# Side-chain swaps in a minibinder against ribosomal protein bL25

The target is the large ribosomal subunit protein bL25 from Tolumonas auensis.

Target sequence: MSFTFQTEVRADLGKGASRRLRRAEQVPAILYGAGQEAVSLVLDHNKVITAQQEAAFYSEVLTLVVDGKEVKVKVAAVQRHPVKPKVVHLDFIRA

Starting binder sequence: GPAEEAARRSLAAMRERFRRMKEGASEEEIIALIREAYDLILQQGDEDSPIVAEIYDTADDALEFLLAQ

Predicted structure:
Amino acid sequence: MSFTFQTEVRADLGKGASRRLRRAEQVPAILYGAGQEAVSLVLDHNKVITAQQEAAFYSEVLTLVVDGKEVKVKVAAVQRHPVKPKVVHLDFIRA
Amino acid sequence: GPAEEAARRSLAAMRERFRRMKEGASEEEIIALIREAYDLILQQGDEDSPIVAEIYDTADDALEFLLAQ
Repeated sequence: MSFTFQTEVRADLGKGASRRLRRAEQVPAILYGAGQEAVSLVLDHNKVITAQQEAAFYSEVLTLVVDGKEVKVKVAAVQRHPVKPKVVHLDFIRA
Repeated sequence: GPAEEAARRSLAAMRERFRRMKEGASEEEIIALIREAYDLILQQGDEDSPIVAEIYDTADDALEFLLAQ
């Protein structure tokens, strides 16, 4: 199974921004690695929750669409609520 | 209560680390601090508490600093 996620480069930054994303059912993420600059991204929470149920999400190379371009990544970290079906933050490392 | 006090100590330590990081931290160190902030948020029982709001703001401050590098 292959995963492709639509993302938006995060436009709402600064104080309170992450809380606003939480209210909008969006998940903040950081994309980094491969000697390139870090990029702050926003993903749809429902898509993330569905995908993270599969073991392949954590083990395989995934595709992120960033500004219309496909970027190959691996999940580097997931900050997930231990009980509720909620992800609060993700790290992606360039593959 | 004691849980709230522990969270405030953790936040204060995190903010002190961030203050020092502004003098010369690597990207990896700042990313790790952001991760720790979200882990601390997840340890709190009340998502709407003032301490959680402050931790979110610290994470956002660190992110803004990272992106300005």

All structures and binding effects described here, however plausible, are computed rather than measured.

## Round 1

Swapping L to A at position 63, in the binder's third helix, is expected to reduce affinity. The leucine rests against target I30 and S40, whereas alanine only grazes target L13. The methyl group is probably too small to cover this part of the target's sheet. The starting design remains the incumbent, the best so far.

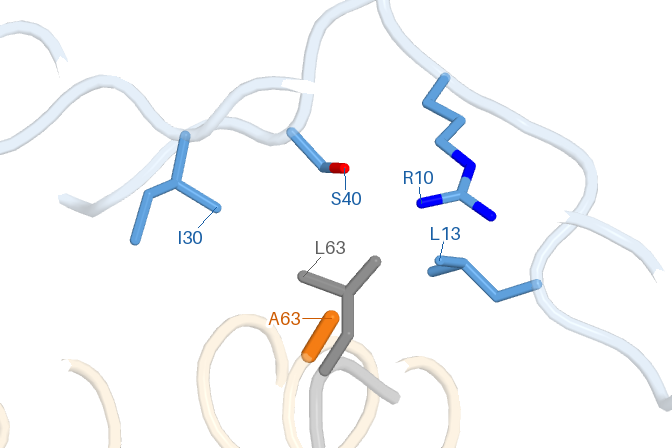
L to A at position 63, with the old side chain gray, the new one orange, and target R10, L13, I30 and S40 blue. Here and below, any dashes link polar atoms that lie close in one sampled model; the description keeps to bonds found in a majority of the models.

## Round 2

Together, I to K at position 31, R to Q at position 35 and D to N at position 60 are expected to reduce affinity sharply. In the incumbent, binder I31 touches target Y32, while binder R35 and D60 form salt bridges with target D91 and R10, respectively. The variant cannot be placed reliably, so its contacts are unknown. Removing both bridging charges is a plausible cause, although no swap is isolated.

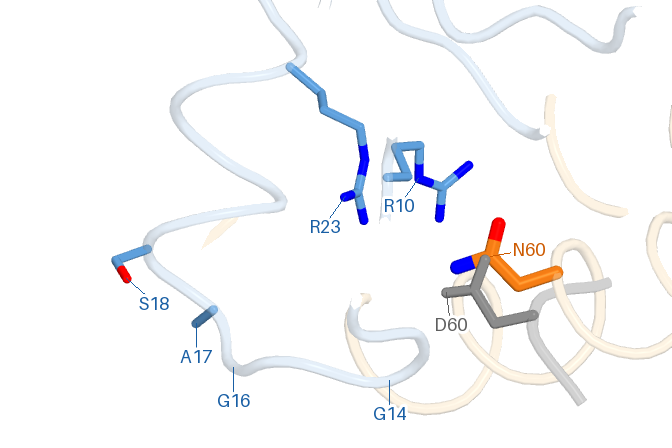
D to N at position 60, with target R10, G14, G16, A17, S18 and R23.

## Round 3

The pair R to E at position 19 and F to L at position 65 is expected to enhance affinity. Neither position, in the first and third helices respectively, holds a lasting target contact before or after. Target I30 now meets binder I31 instead of binder I34 and L63, but this does not clearly explain the gain. Both swaps enter the incumbent.

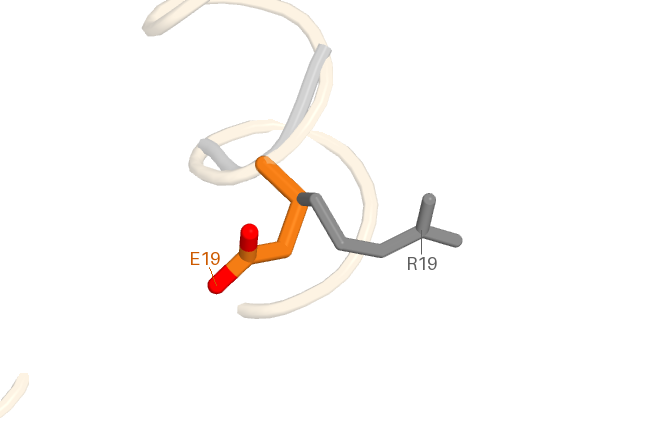
R to E at position 19, with no target residue near enough to draw.

## Round 4

With E to Q at position 23, predicted affinity is essentially unchanged. This first-helix site engages the target with neither side chain. A salt bridge appears between binder D61 and target K15 without evident benefit, and the incumbent stays.

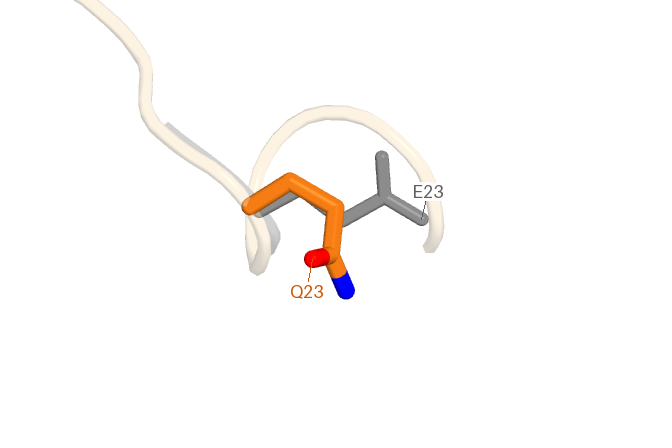
E to Q at position 23, with no target residue within drawing range.

## Round 5

A large reduction in affinity is expected from I to W at position 34, in the second helix. Isoleucine only brushes target H89, while tryptophan lies against both target I30 and H89. Binder I31 loses its contact with target I30, and binder D48 its salt bridge to target R19. The bulky ring may disturb the surrounding fit, and the swap is dropped.

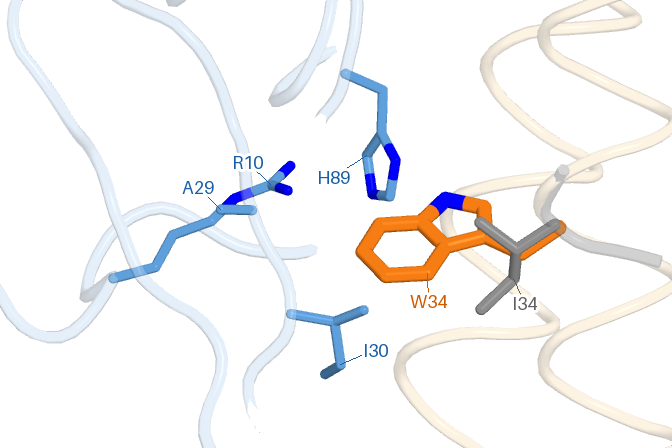
I to W at position 34, with target R10, A29, I30 and H89.

## Round 6

Combining E to Q at position 54 with E to A at position 64 is expected to leave affinity about the same. Of these third-helix sites, only position 64 has a steady contact, a hydrogen bond to the backbone of target G14. Alanine removes it, suggesting that the bond contributes little. Neither swap is kept.

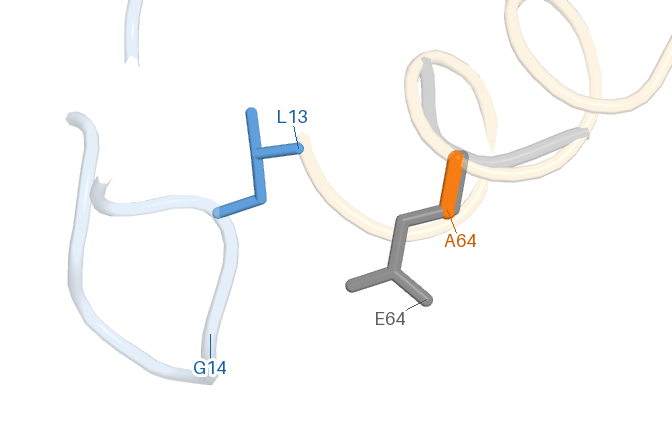
E to A at position 64, with target L13 and G14.

## Round 7

Little change in affinity is expected from E to Q at position 23, I to V at position 51 and E to A at position 64. The first two sites make no persistent target contact in either form, and the bond to target G14 again seems dispensable. The incumbent from round 3 stands.

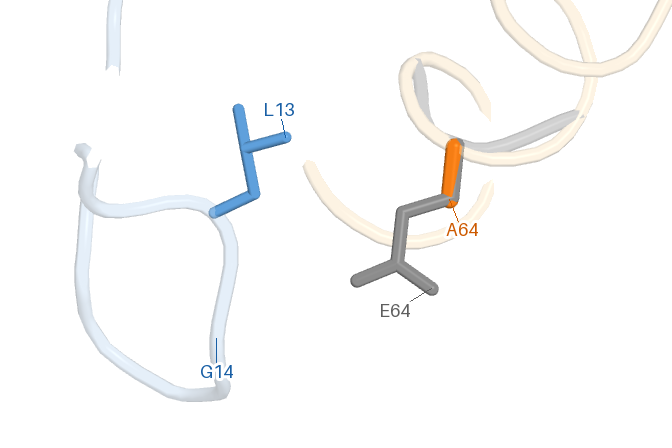
E to A at position 64, shown beside target L13 and G14.

## Round 8

The swaps M to L at position 21, L to V at position 63 and A to S at position 68 are expected to enhance affinity. Only position 63 meets the target, exchanging leucine's contact with target S40 for valine's with target L13 and I30. Branched valine may suit these hydrophobic neighbours, though the other swaps could contribute. All three join the incumbent.

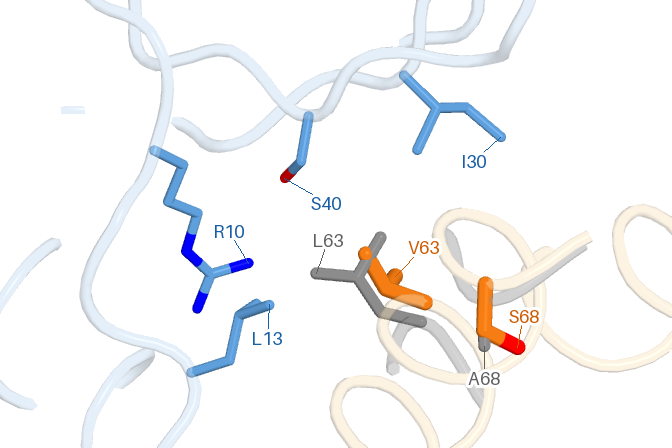
L to V at position 63 and A to S at position 68, with target R10, L13, I30 and S40.

## Round 9

Introducing E to Q at position 47, D to V at position 60 and V to D at position 63 is expected to reduce affinity greatly. Binder loop residue 47 trades its salt bridge with target K86 for contact with target H81. Binder V60 touches target S18 but cannot reproduce aspartate's hydrogen bond to it or the bridge to target R10.

Binder D63 takes up that bridge and bonds to target S40, while leaving target L13 and I30. Relocating the acid apparently cannot offset the combined losses, and the incumbent is retained.

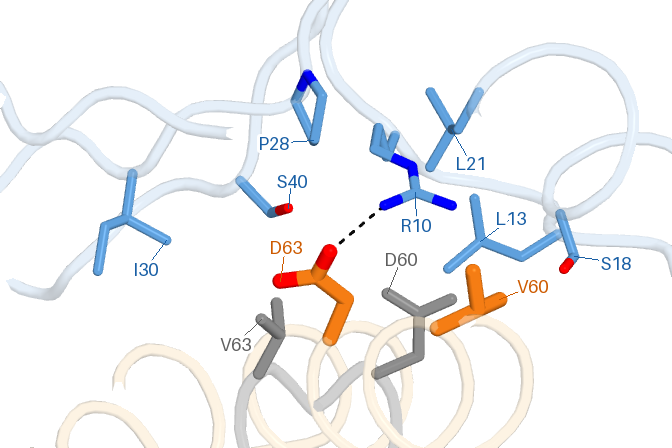
D to V at position 60 and V to D at position 63, with target residues including R10, L13, S18, I30 and S40.

## Round 10

Affinity is expected to be much reduced by E to T at position 27, R to T at position 35 and Y to F at position 56. Binder position 27 loses only glancing contacts, and binder F56 still touches target S18 and R22, though without tyrosine's hydrogen bond to the latter. Binder T35 gives up arginine's hydrogen bond to target Y32, contact with A77 and salt bridge to D91. That loss seems the likeliest cause, but is not isolated. The swaps are discarded.

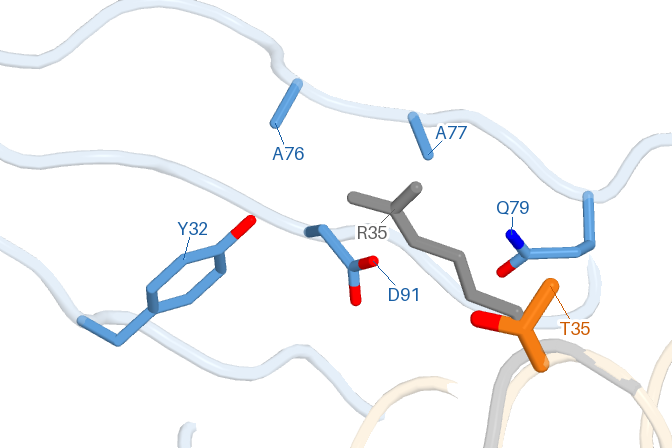
R to T at position 35, with target Y32, A76, A77, Q79 and D91.

## Round 11

After D to S at position 48 and Y to L at position 56, predicted affinity holds level. Target R22 loses its salt bridge with binder D48 and its hydrogen bond with binder Y56, while the new leucine lies along target S18, R19 and R22. Those bonds may matter little, or be offset by this packing and a new bridge from binder E47 to target K84. The incumbent is unchanged.

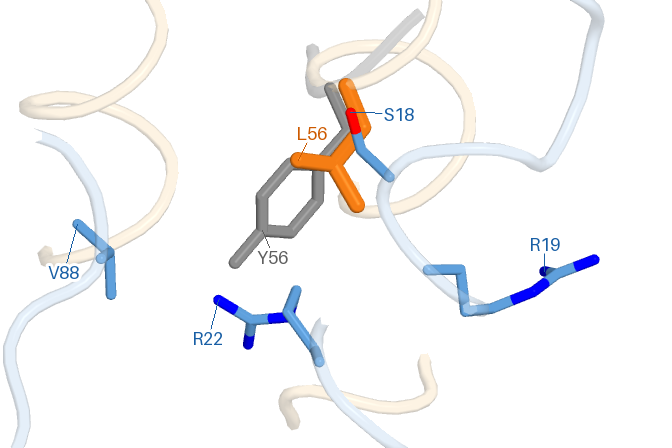
Y to L at position 56, with target S18, R19, R22 and V88.

## Round 12

Swapping Y to M at position 38, in the second helix, is expected to have no appreciable effect on affinity. Both side chains sit against target Q79, V88 and H89, so a sizeable, largely nonpolar group appears sufficient without an aromatic ring. The incumbent keeps tyrosine.

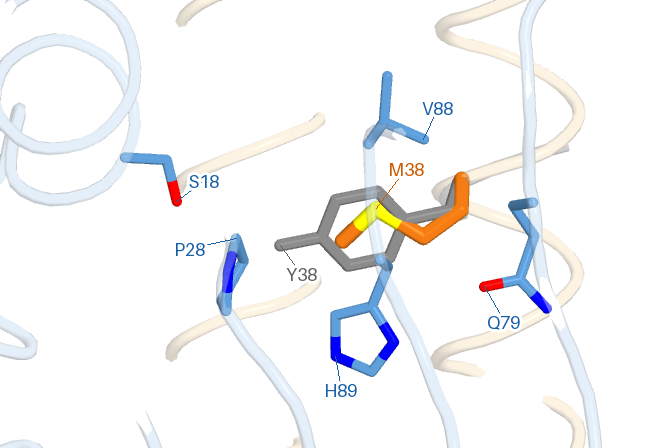
Y to M at position 38, with target S18, P28, Q79, V88 and H89.

## Round 13

Jointly, I to Y at position 31, Y to H at position 38 and L to N at position 67 are expected to reduce affinity severely. The original residues cover separate target patches: I30 and Y32; Q79, V88 and H89; and A38, V39 and S40. No dependable bound arrangement emerges for the variant. Added polarity and altered shape may spoil these contacts, but individual effects cannot be separated. None is carried forward.

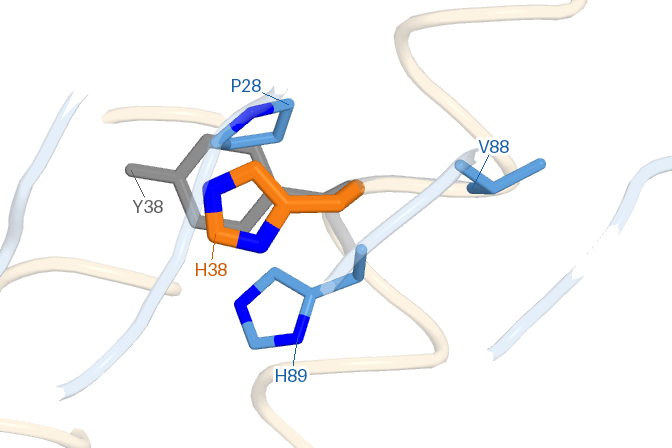
Y to H at position 38, with the old binder laid onto the new pose and target P28, V88 and H89 drawn.

## Round 14

A slight enhancement of affinity is expected from A to V at position 62. Neither residue steadily touches the target from this third-helix site. Nearby, binder E64 gains contact with target L13, but that also happens in round 12 without benefit, so the contacts leave the gain unexplained. Valine enters the incumbent.

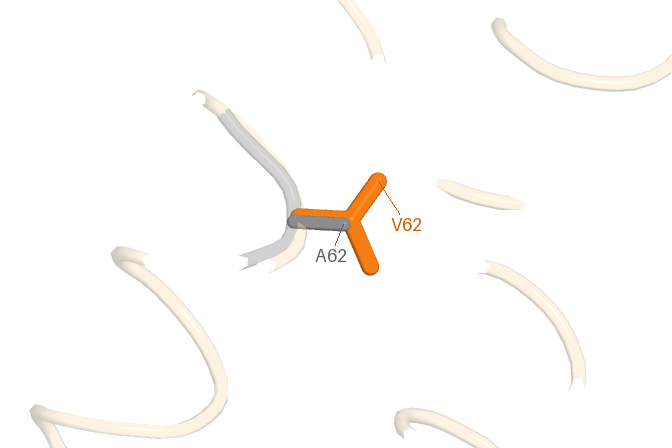
A to V at position 62, with no target residue close enough to show.

## Round 15

The combination of L to E at position 42, Y to L at position 56 and L to I at position 66 is expected to reduce affinity substantially. Binder L42, in the second helix, nestles among target Q79, R80, H81 and V88. Glutamate keeps the Q79 contact and bonds to the R80 backbone, but leaves the other two. Binder L56 loses contact with target R22, and binder I66 with target I30.

Because leucine at position 56 is tolerated in round 11, lost hydrophobic coverage at position 42 or 66 is the more probable cause. The incumbent stands.

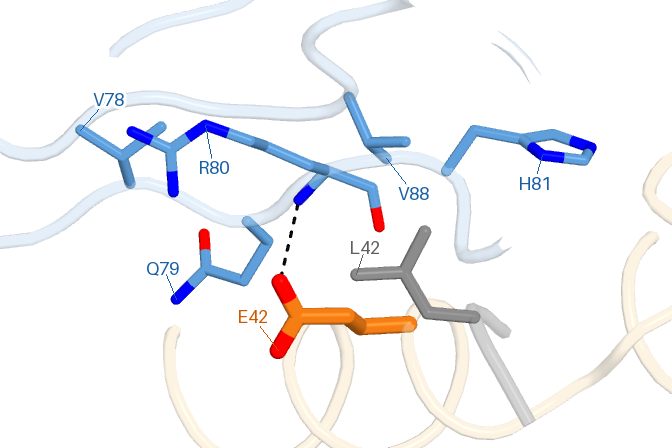
L to E at position 42, with target V78, Q79, R80, H81 and V88.

## Round 16

Swapping R to F at position 35, Y to D at position 56 and D to Y at position 60 is expected to reduce affinity steeply. Binder F35 leans on target A77 and Q79, and binder Y60 on target R10 and L13, but the salt bridges to target D91 and R10 disappear. Binder D56 replaces tyrosine's packing with a bridge to target R22, which apparently does not compensate. These swaps are not kept.

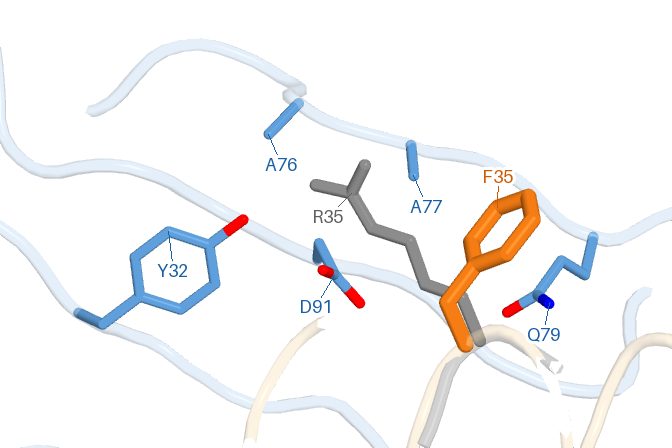
R to F at position 35, with target Y32, A76, A77, Q79 and D91.

## The final design and what the predictions favor

The best design is the incumbent from round 14, which is expected to have far higher affinity than the start. It carries R to E at position 19, M to L at position 21, A to V at position 62, L to V at position 63, F to L at position 65 and A to S at position 68. Of these sites, only position 63 steadily contacts the target in the confidently modelled interface.

Final binder sequence: GPAEEAARRSLAAMRERFERLKEGASEEEIIALIREAYDLILQQGDEDSPIVAEIYDTADDVVELLLSQ

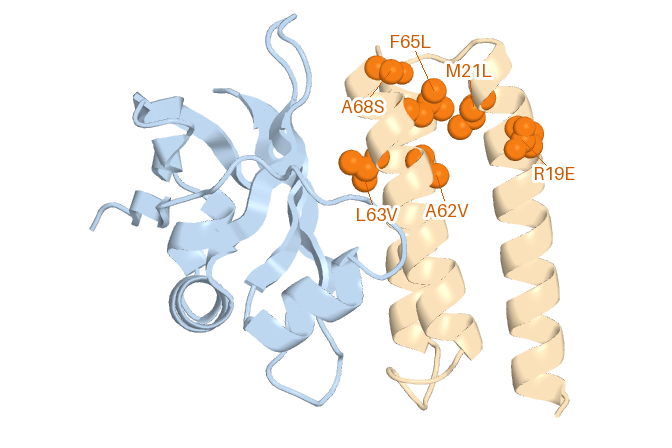
The whole final complex, with the target pale blue, the binder pale orange and side chains that differ from the start as orange spheres.

The predictions favor a binder whose second and third helices carry two charged anchors: arginine at position 35, facing target D91 and Y32, and aspartate at position 60, facing target R10 and S18. Every variant lacking either has much lower predicted affinity, although each includes other swaps.

Around these, the predictions favor nonpolar coverage of the target's sheet and adjoining loops: binder I31, V63 and L66 around target I30, binder L67 along target A38 to S40, and binder L42 by target H81 and V88. Binder position 38 accepts tyrosine or methionine, and position 56 appears to accept tyrosine or leucine. They disfavor tryptophan at position 34, alanine at position 63 and, on the evidence of combined swaps, charged or polar replacements at positions 31, 42, 63 and 67.